# Fitting a minibinder to a TetR-type protein

A lone tryptophan sits among the helices of our binding site, in company with glutamates, histidines and small alanines. The target is an HTH tetR-type domain-containing protein from Actinomycetes, and the binder is a 64-residue miniprotein.

Target sequence: MARPRKFDETQALAAAMETFWRRGYEATSTRDLSDSTGLGQSSLYNAFGDKRELYLRALRHYYETHTAEQTAFLARPGPVKDRLRELMVRALDADLSDPDASGCFSINASVEIARSDDDVREEVRRHFTTVEQALAETIARGQRSGEISPEHSAGTLARQVLSTYYGLRVLARVHKDRNALLGVVESAVSAL

Starting binder: SIVERMIAYIGHGVDSAEIMFEDLQNAYEAGESKEELIKKAKALNGRLLQIDIRMKRLLKRLES

Here is the predicted structure of the unmutated complex.
């Protein structure tokens, strides 16, 4: 007889996501997941399948919670350059405050495992594409209002900003000089 | 200190949840579809669960 479900699947998924985000895919054991979720291995397997399936579901959960927040933030009204600066500064300060220096889950997944797993690669591509599209829409708004030069396409500028933004997320894991990283933000925003 | 950083990190999560709540509230006031409201509410709930997890880590640290 299968064990009755006695847990909130979403709560367990959130805990697993935090563990994978902090430790990475390969370094996370079933025991780590059992400890963080409060579930035995049988319950984990019954609910989520194997470690790989749980990791993929954790990435989707990250998309639904963190990527969604980024796009909602970018859509808010106000000066576009201020919006872009605040996106990067908020992420920088969150990353610098992180006791585990975990960075961005989507970037970590792209570096660690997306090369060897087609489903993870597609999920990460969706994350990156969603943010890029939101940036392009935001920049295009600034071009229409005259705040941002129309010399380059919004798509090209969005890829430039995205590259800078993700680069900052990587640097903040190891480079703790906030003022130096803020200089990158200001340089990127002023170039628009 | 580690505790100071843990508190700051939780605070950034709270700021993020506020943004997501405002987005949900604006969507409701604009008359967006039930499907859209459910999507935004689930996203916010996911962020609140993350904050809870991080708060429990802080409490464990403080109580040890």
């Amino acid at each position: 007889m299968a064990r009755p479900r006695k847990f909130d699947e979403t709560q367990a998924l959130a805990a697993a996501m935090e563990t994978f985000w902090r430790r990475g895919y390969e370094a996370t054991s079933t025991r780590d997941l059992s400890d963080s979720t409060g579930l035995g291995q049988s319950s984990l397997y019954n609910a989520f399948g194997d470690k790989r399936e749980l990791y993929l579901r954790a990435l989707r959960h990250y998309y639904e919670t963190h990527t969604a927040e980024q796009t909602a933030f970018l859509a808010r009204p106000g000066p576009v350059k201020d919006r872009l600066r605040e996106l990067m500064v908020r992420a920088l300060d969150a990353d610098l405050s992180d006791p585990d220096a975990s960075g961005c889950f989507s970037i970590n997944a792209s570096v660690e495992i997306a090369r060897s797993d087609d489903d993870v690669r597609e999920e990460v591509r969706r994350h990156f594409t969603t943010v890029e599209q939101a940036l392009a829409e935001t920049i295009a708004r600034g071009q229409r209002s005259g705040e941002i030069s129309p010399e380059h396409s919004a798509g090209t500028l969005a890829r430039q900003v995205l590259s800078t933004y993700y680069g900052l997320r990587v640097l903040a894991r190891v480079h703790k000089d906030r003022n130096a990283l803020l200089g990158v933000v200001e340089s990127a925003v002023s170039a628009l | 200190s580690i505790v100071e950083r843990m508190i700051a990190y939780i605070g950034h999560g709270v700021d993020s949840a506020e943004i997501m709540f405002e987005d949900l509230q604006n969507a409701y006031e604009a008359g967006e579809s039930k499907e859209e409201l459910i999507k935004k509410a689930k996203a916010l709930n996911g962020r609140l669960l993350q904050i809870d997890i991080r708060m429990k880590r802080l409490l464990k640290r403080l109580e040890s």

Every structure and outcome here is a model's prediction, with nothing measured at the bench. Each trial changes the baseline, the best binder so far.

## M20L and N45Y

Is the M20L/N45Y variant going to bind the target worse? No, better, the model predicts. On binder helix 1, Leu20 keeps methionine's contact with target Glu69 and trades Thr65 for Ala68. On helix 2, where asparagine had no steady partner, Tyr45 hydrogen-bonds to target Asp8 and rests against Thr10. Either change could be responsible, and both enter the baseline.

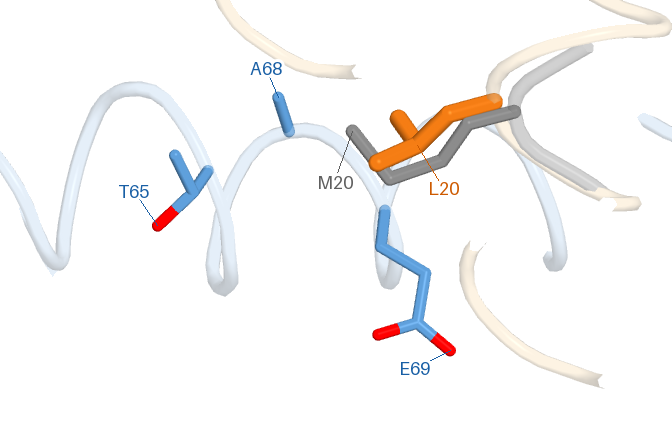
M20L beside target Thr65, Ala68 and Glu69, with the old side chain gray, the new one orange and target residues blue. Dashes in these pictures mark polar contacts in a single prediction; the description keeps to bonds found in a majority of the models.

## D23I and R47S

If you tried D23I and R47S, what would you anticipate? A steep decline in predicted binding. Binder Arg47 lay against target Thr65 and His66 and formed a salt bridge with Glu69; little serine only grazes Thr65. Ile23 also loosens aspartate's contact with target Ala72, so both helices seem to lose grip.

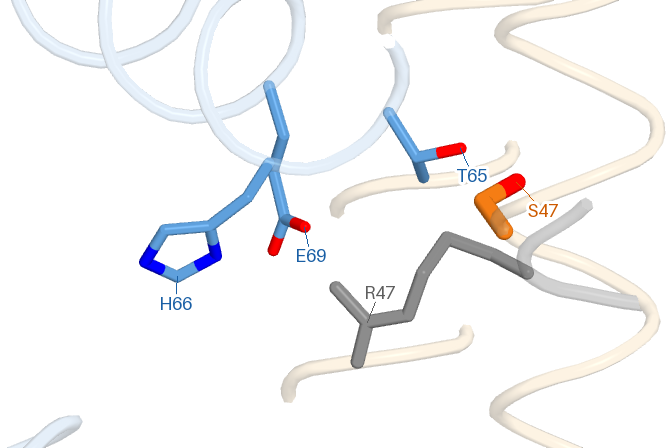
R47S with target Thr65, His66 and Glu69.

## S16M and Q50T

How do S16M and Q50T look for binding? Poor: it is predicted to deteriorate. Binder Met16 still touches target Glu69 but lacks serine's hydrogen bond. Thr50, in this variant, loses glutamine's bonds to target Glu18 and His66. Either loss could matter.

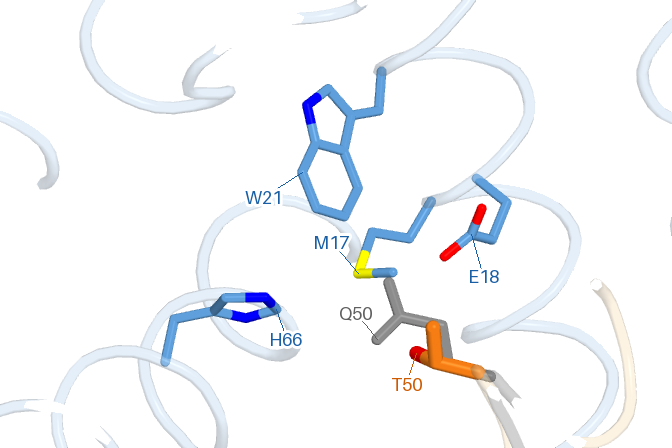
Q50T with target Met17, Glu18, Trp21 and His66.

## S16I and R47H

Will S16I with R47H bind worse? Yes, far worse in the model. Binder Ile16 reaches target Phe73 but cannot hydrogen-bond to Glu69. His47 does bond to Glu69, yet gives up arginine's salt bridge and its packing on target Thr65 and His66. The whole binder shifts, separating its Arg5 and Tyr9 from target Asp98.

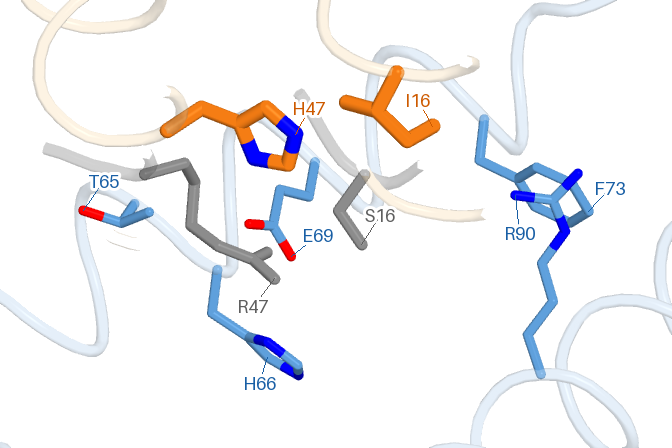
R47H and S16I with target Thr65, His66, Glu69, Phe73 and Arg90.

## E18N and L20Y

What would you expect from E18N and L20Y? A decline in computed binding. Binder position 18 has no steady partner before or after. Tyr20 hydrogen-bonds to the target backbone around Thr65, but its neighbors Ile19 and Asp23 lose target Ala72. The ring may be too bulky for leucine's place.

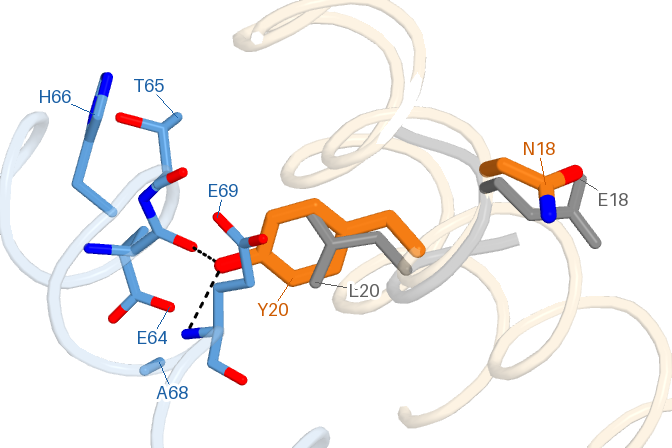
L20Y and E18N with target Glu64, Thr65, His66, Ala68 and Glu69.

## R5E and H12Y

How do R5E and H12Y look? Unfavorable, with weaker binding predicted. Binder Tyr12 keeps histidine's contacts with target Asp93 and Ala94 and adds Ser97. Glu5, however, loses arginine's hydrogen bond to the backbone of target Asp98, and its negative charge may suit that acidic loop poorly.

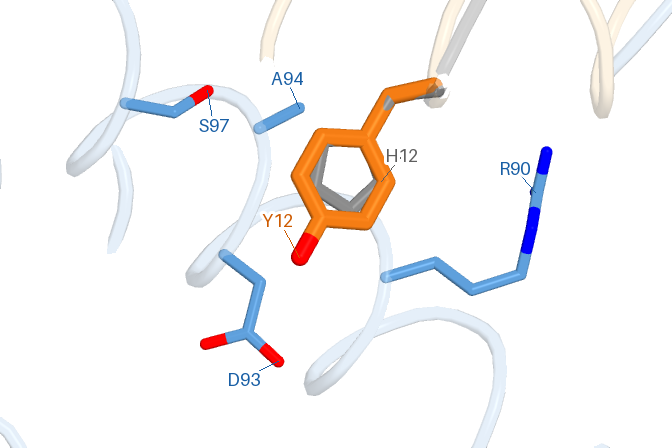
H12Y with target Arg90, Asp93, Ala94 and Ser97.

## I2A and D52E

Is the I2A/D52E variant going to bind worse? No, about equally, by prediction. Binder Ala2 loses isoleucine's contact with target Pro99, and Arg5's backbone bond goes too, suggesting that neither is essential. Glu52, like aspartate, merely brushes target Gln11. The baseline stands.

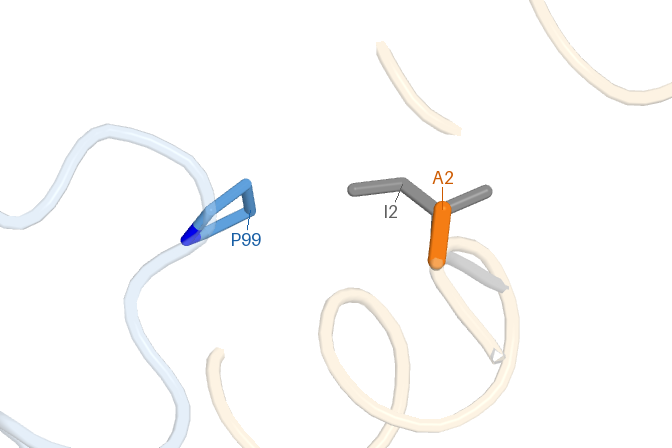
I2A with target Pro99.

## R47Q and Q50Y

If you tried R47Q and Q50Y, what would follow? A drop in modelled binding. Binder Tyr50 spreads over target Met17, Thr65 and His66 and bonds to His61, replacing glutamine's bonds to Glu18 and His66. Gln47 loses the salt bridge to target Glu69 and hardly touches the surface. The ring's extra reach apparently cannot compensate.

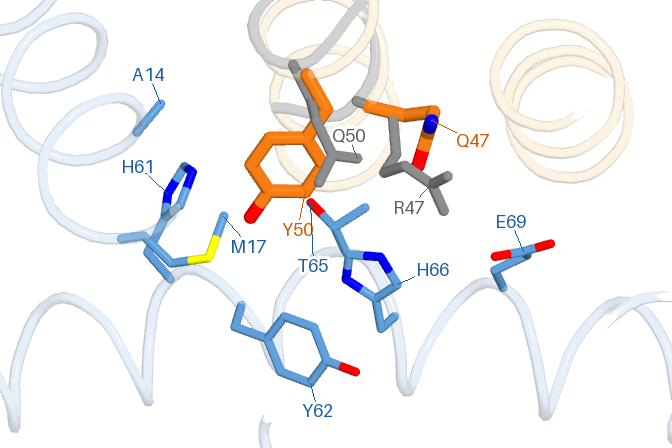
Q50Y and R47Q with target Ala14, Met17, His61, Tyr62, Thr65, His66 and Glu69.

## L49I and R57F

How do L49I and R57F look for binding? Poor, the model says. Binder Ile49 retains leucine's contacts with target Thr10 and Gln11 and adds Ala14. Phe57 finds no steady partner, whereas arginine paired with target Asp100. Binder Tyr45 also loses its bond to target Asp8, leaving the cause uncertain.

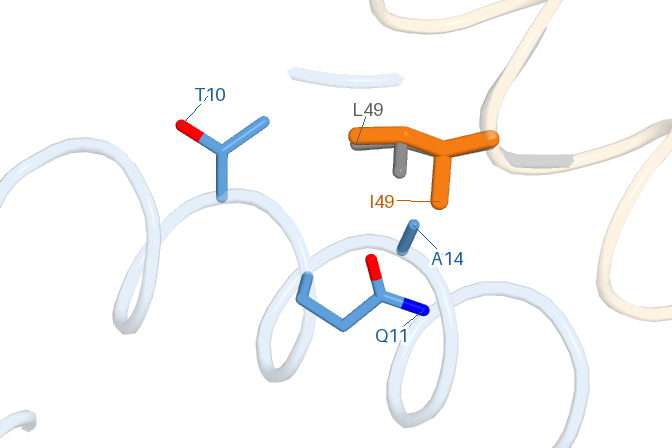
L49I with target Thr10, Gln11 and Ala14.

## H12K and L49E

Will H12K with L49E bind worse? Yes, according to the prediction. Binder Lys12 touches target Asp93 and Ala94 as histidine did. Glu49 keeps leucine's partners but puts a negative charge near target Asp8, a plausible source of repulsion.

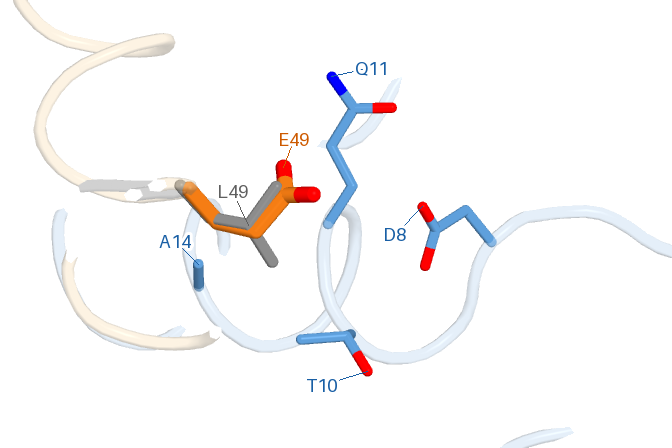
L49E with target Asp8, Thr10, Gln11 and Ala14.

## R47K and L49F

What would you anticipate from R47K and L49F? A large fall in predicted binding. Binder Lys47 preserves the salt bridge to target Glu69, and Phe49 still meets Thr10 and Gln11. But target His66 loses both its packing with binder position 47 and its bond to Gln50. Charge alone seems insufficient, though phenylalanine's bulk could also contribute.

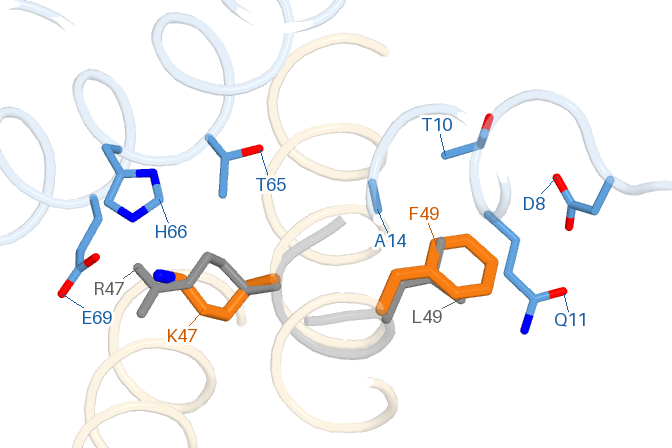
L49F and R47K with target Asp8, Thr10, Gln11, Ala14, Thr65, His66 and Glu69.

## R5N and R47I

How do R5N and R47I look? Unfavorable: computed binding weakens. Binder Asn5 rests on target Ser97 instead of bonding to the Asp98 backbone. Short, branched Ile47 keeps only target Thr65, apparently unable to reach His66 and Glu69 as arginine did.

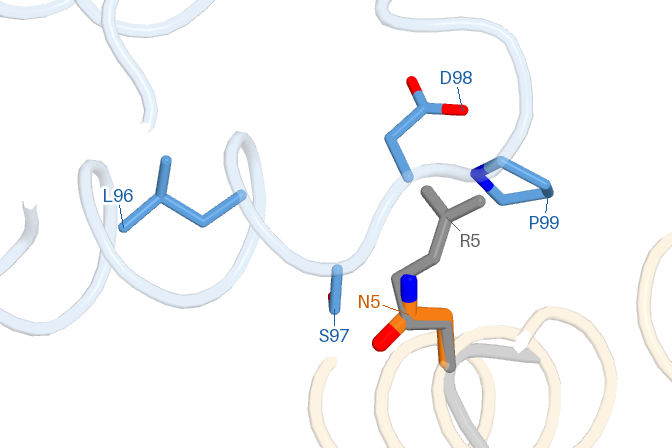
R5N with target Leu96, Ser97, Asp98 and Pro99.

## A43N and I53Q

Is the A43N/I53Q variant going to bind worse? Yes, much worse in the model. Binder Asn43 settles against target Ala68, which alanine only skimmed. Gln53 keeps target Glu18 but abandons Ala14 and Ala15. Their methyl groups suit a greasy partner like isoleucine, making this the likelier cause.

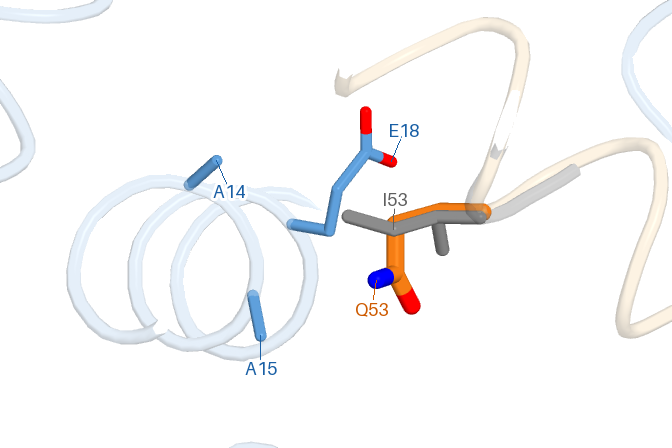
I53Q with target Ala14, Ala15 and Glu18.

## R47M and Q50T

If you tried R47M and Q50T, what would you expect? An improvement in predicted binding. Binder Met47 gives up the salt bridge, but its long, flexible chain lies against target His66 and Glu69. Thr50 preserves glutamine's hydrogen bonds to target Glu18 and His66 and also nestles against His66. It lacked those bonds when paired with S16M, so its fit appears to depend on context. Both changes join the baseline.

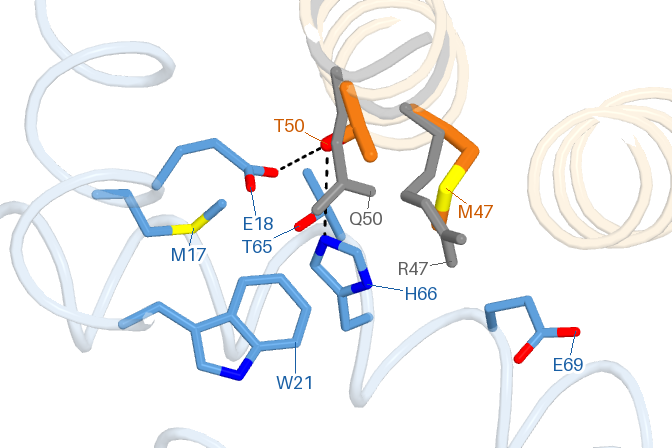
Q50T and R47M with target Met17, Glu18, Trp21, Thr65, His66 and Glu69.

## Y45I and R57W

How do Y45I and R57W look for binding? Unremarkable, with essentially no change predicted. Binder Ile45 loses tyrosine's hold on target Asp8 and Thr10. Trp57 exchanges the salt bridge with target Asp100 for packing on Glu18 and Arg22, removing a positive charge near the latter. Gains and losses may cancel, and the baseline stays.

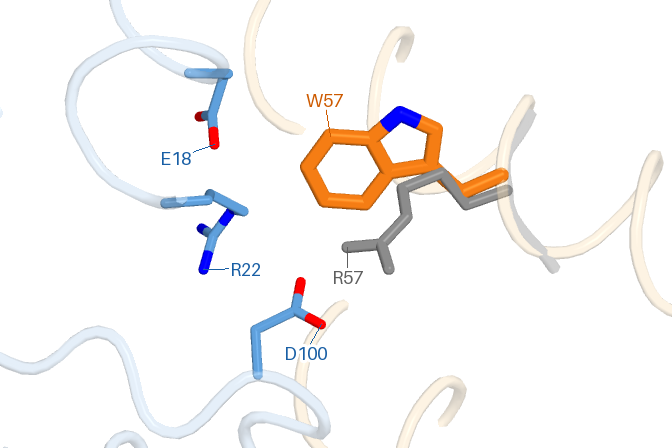
R57W with target Glu18, Arg22 and Asp100.

## What this target wants

The best design carries M20L, N45Y, R47M and Q50T, and its interface is confidently predicted.

Final binder: SIVERMIAYIGHGVDSAEILFEDLQNAYEAGESKEELIKKAKALYGMLLTIDIRMKRLLKRLES

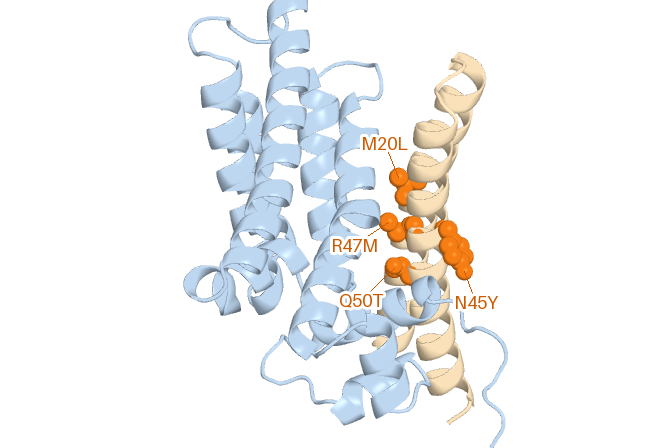
The final complex, with the target pale blue, the binder pale orange and side chains that differ from the start as orange spheres.

On binder helix 2, the predictions favor a long side chain at 47 that covers target His66, paired with a hydrogen-bonding residue at 50 that links target Glu18 and His66. Methionine with threonine does best. They also favor hydrophobic Leu49 and Ile53 over the target's patch from Thr10 to Ala15. Positions 45 and 57 look more negotiable.

On binder helix 1, the favored pattern is a small hydrogen-bond donor at 16 facing target Glu69, with leucine nearby at 20. Binder Tyr9 and His12 cover the target's stretch from Asp93 to Pro99, while Ile19 meets Phe73 and Glu22 pairs with Arg76, although 9, 19 and 22 were never varied.

Since the changes came in pairs, the warnings are inferences: avoid losing contact with target His66, placing acids at binder 5 or 49, putting bulky rings at 20 or 50, and making 53 polar.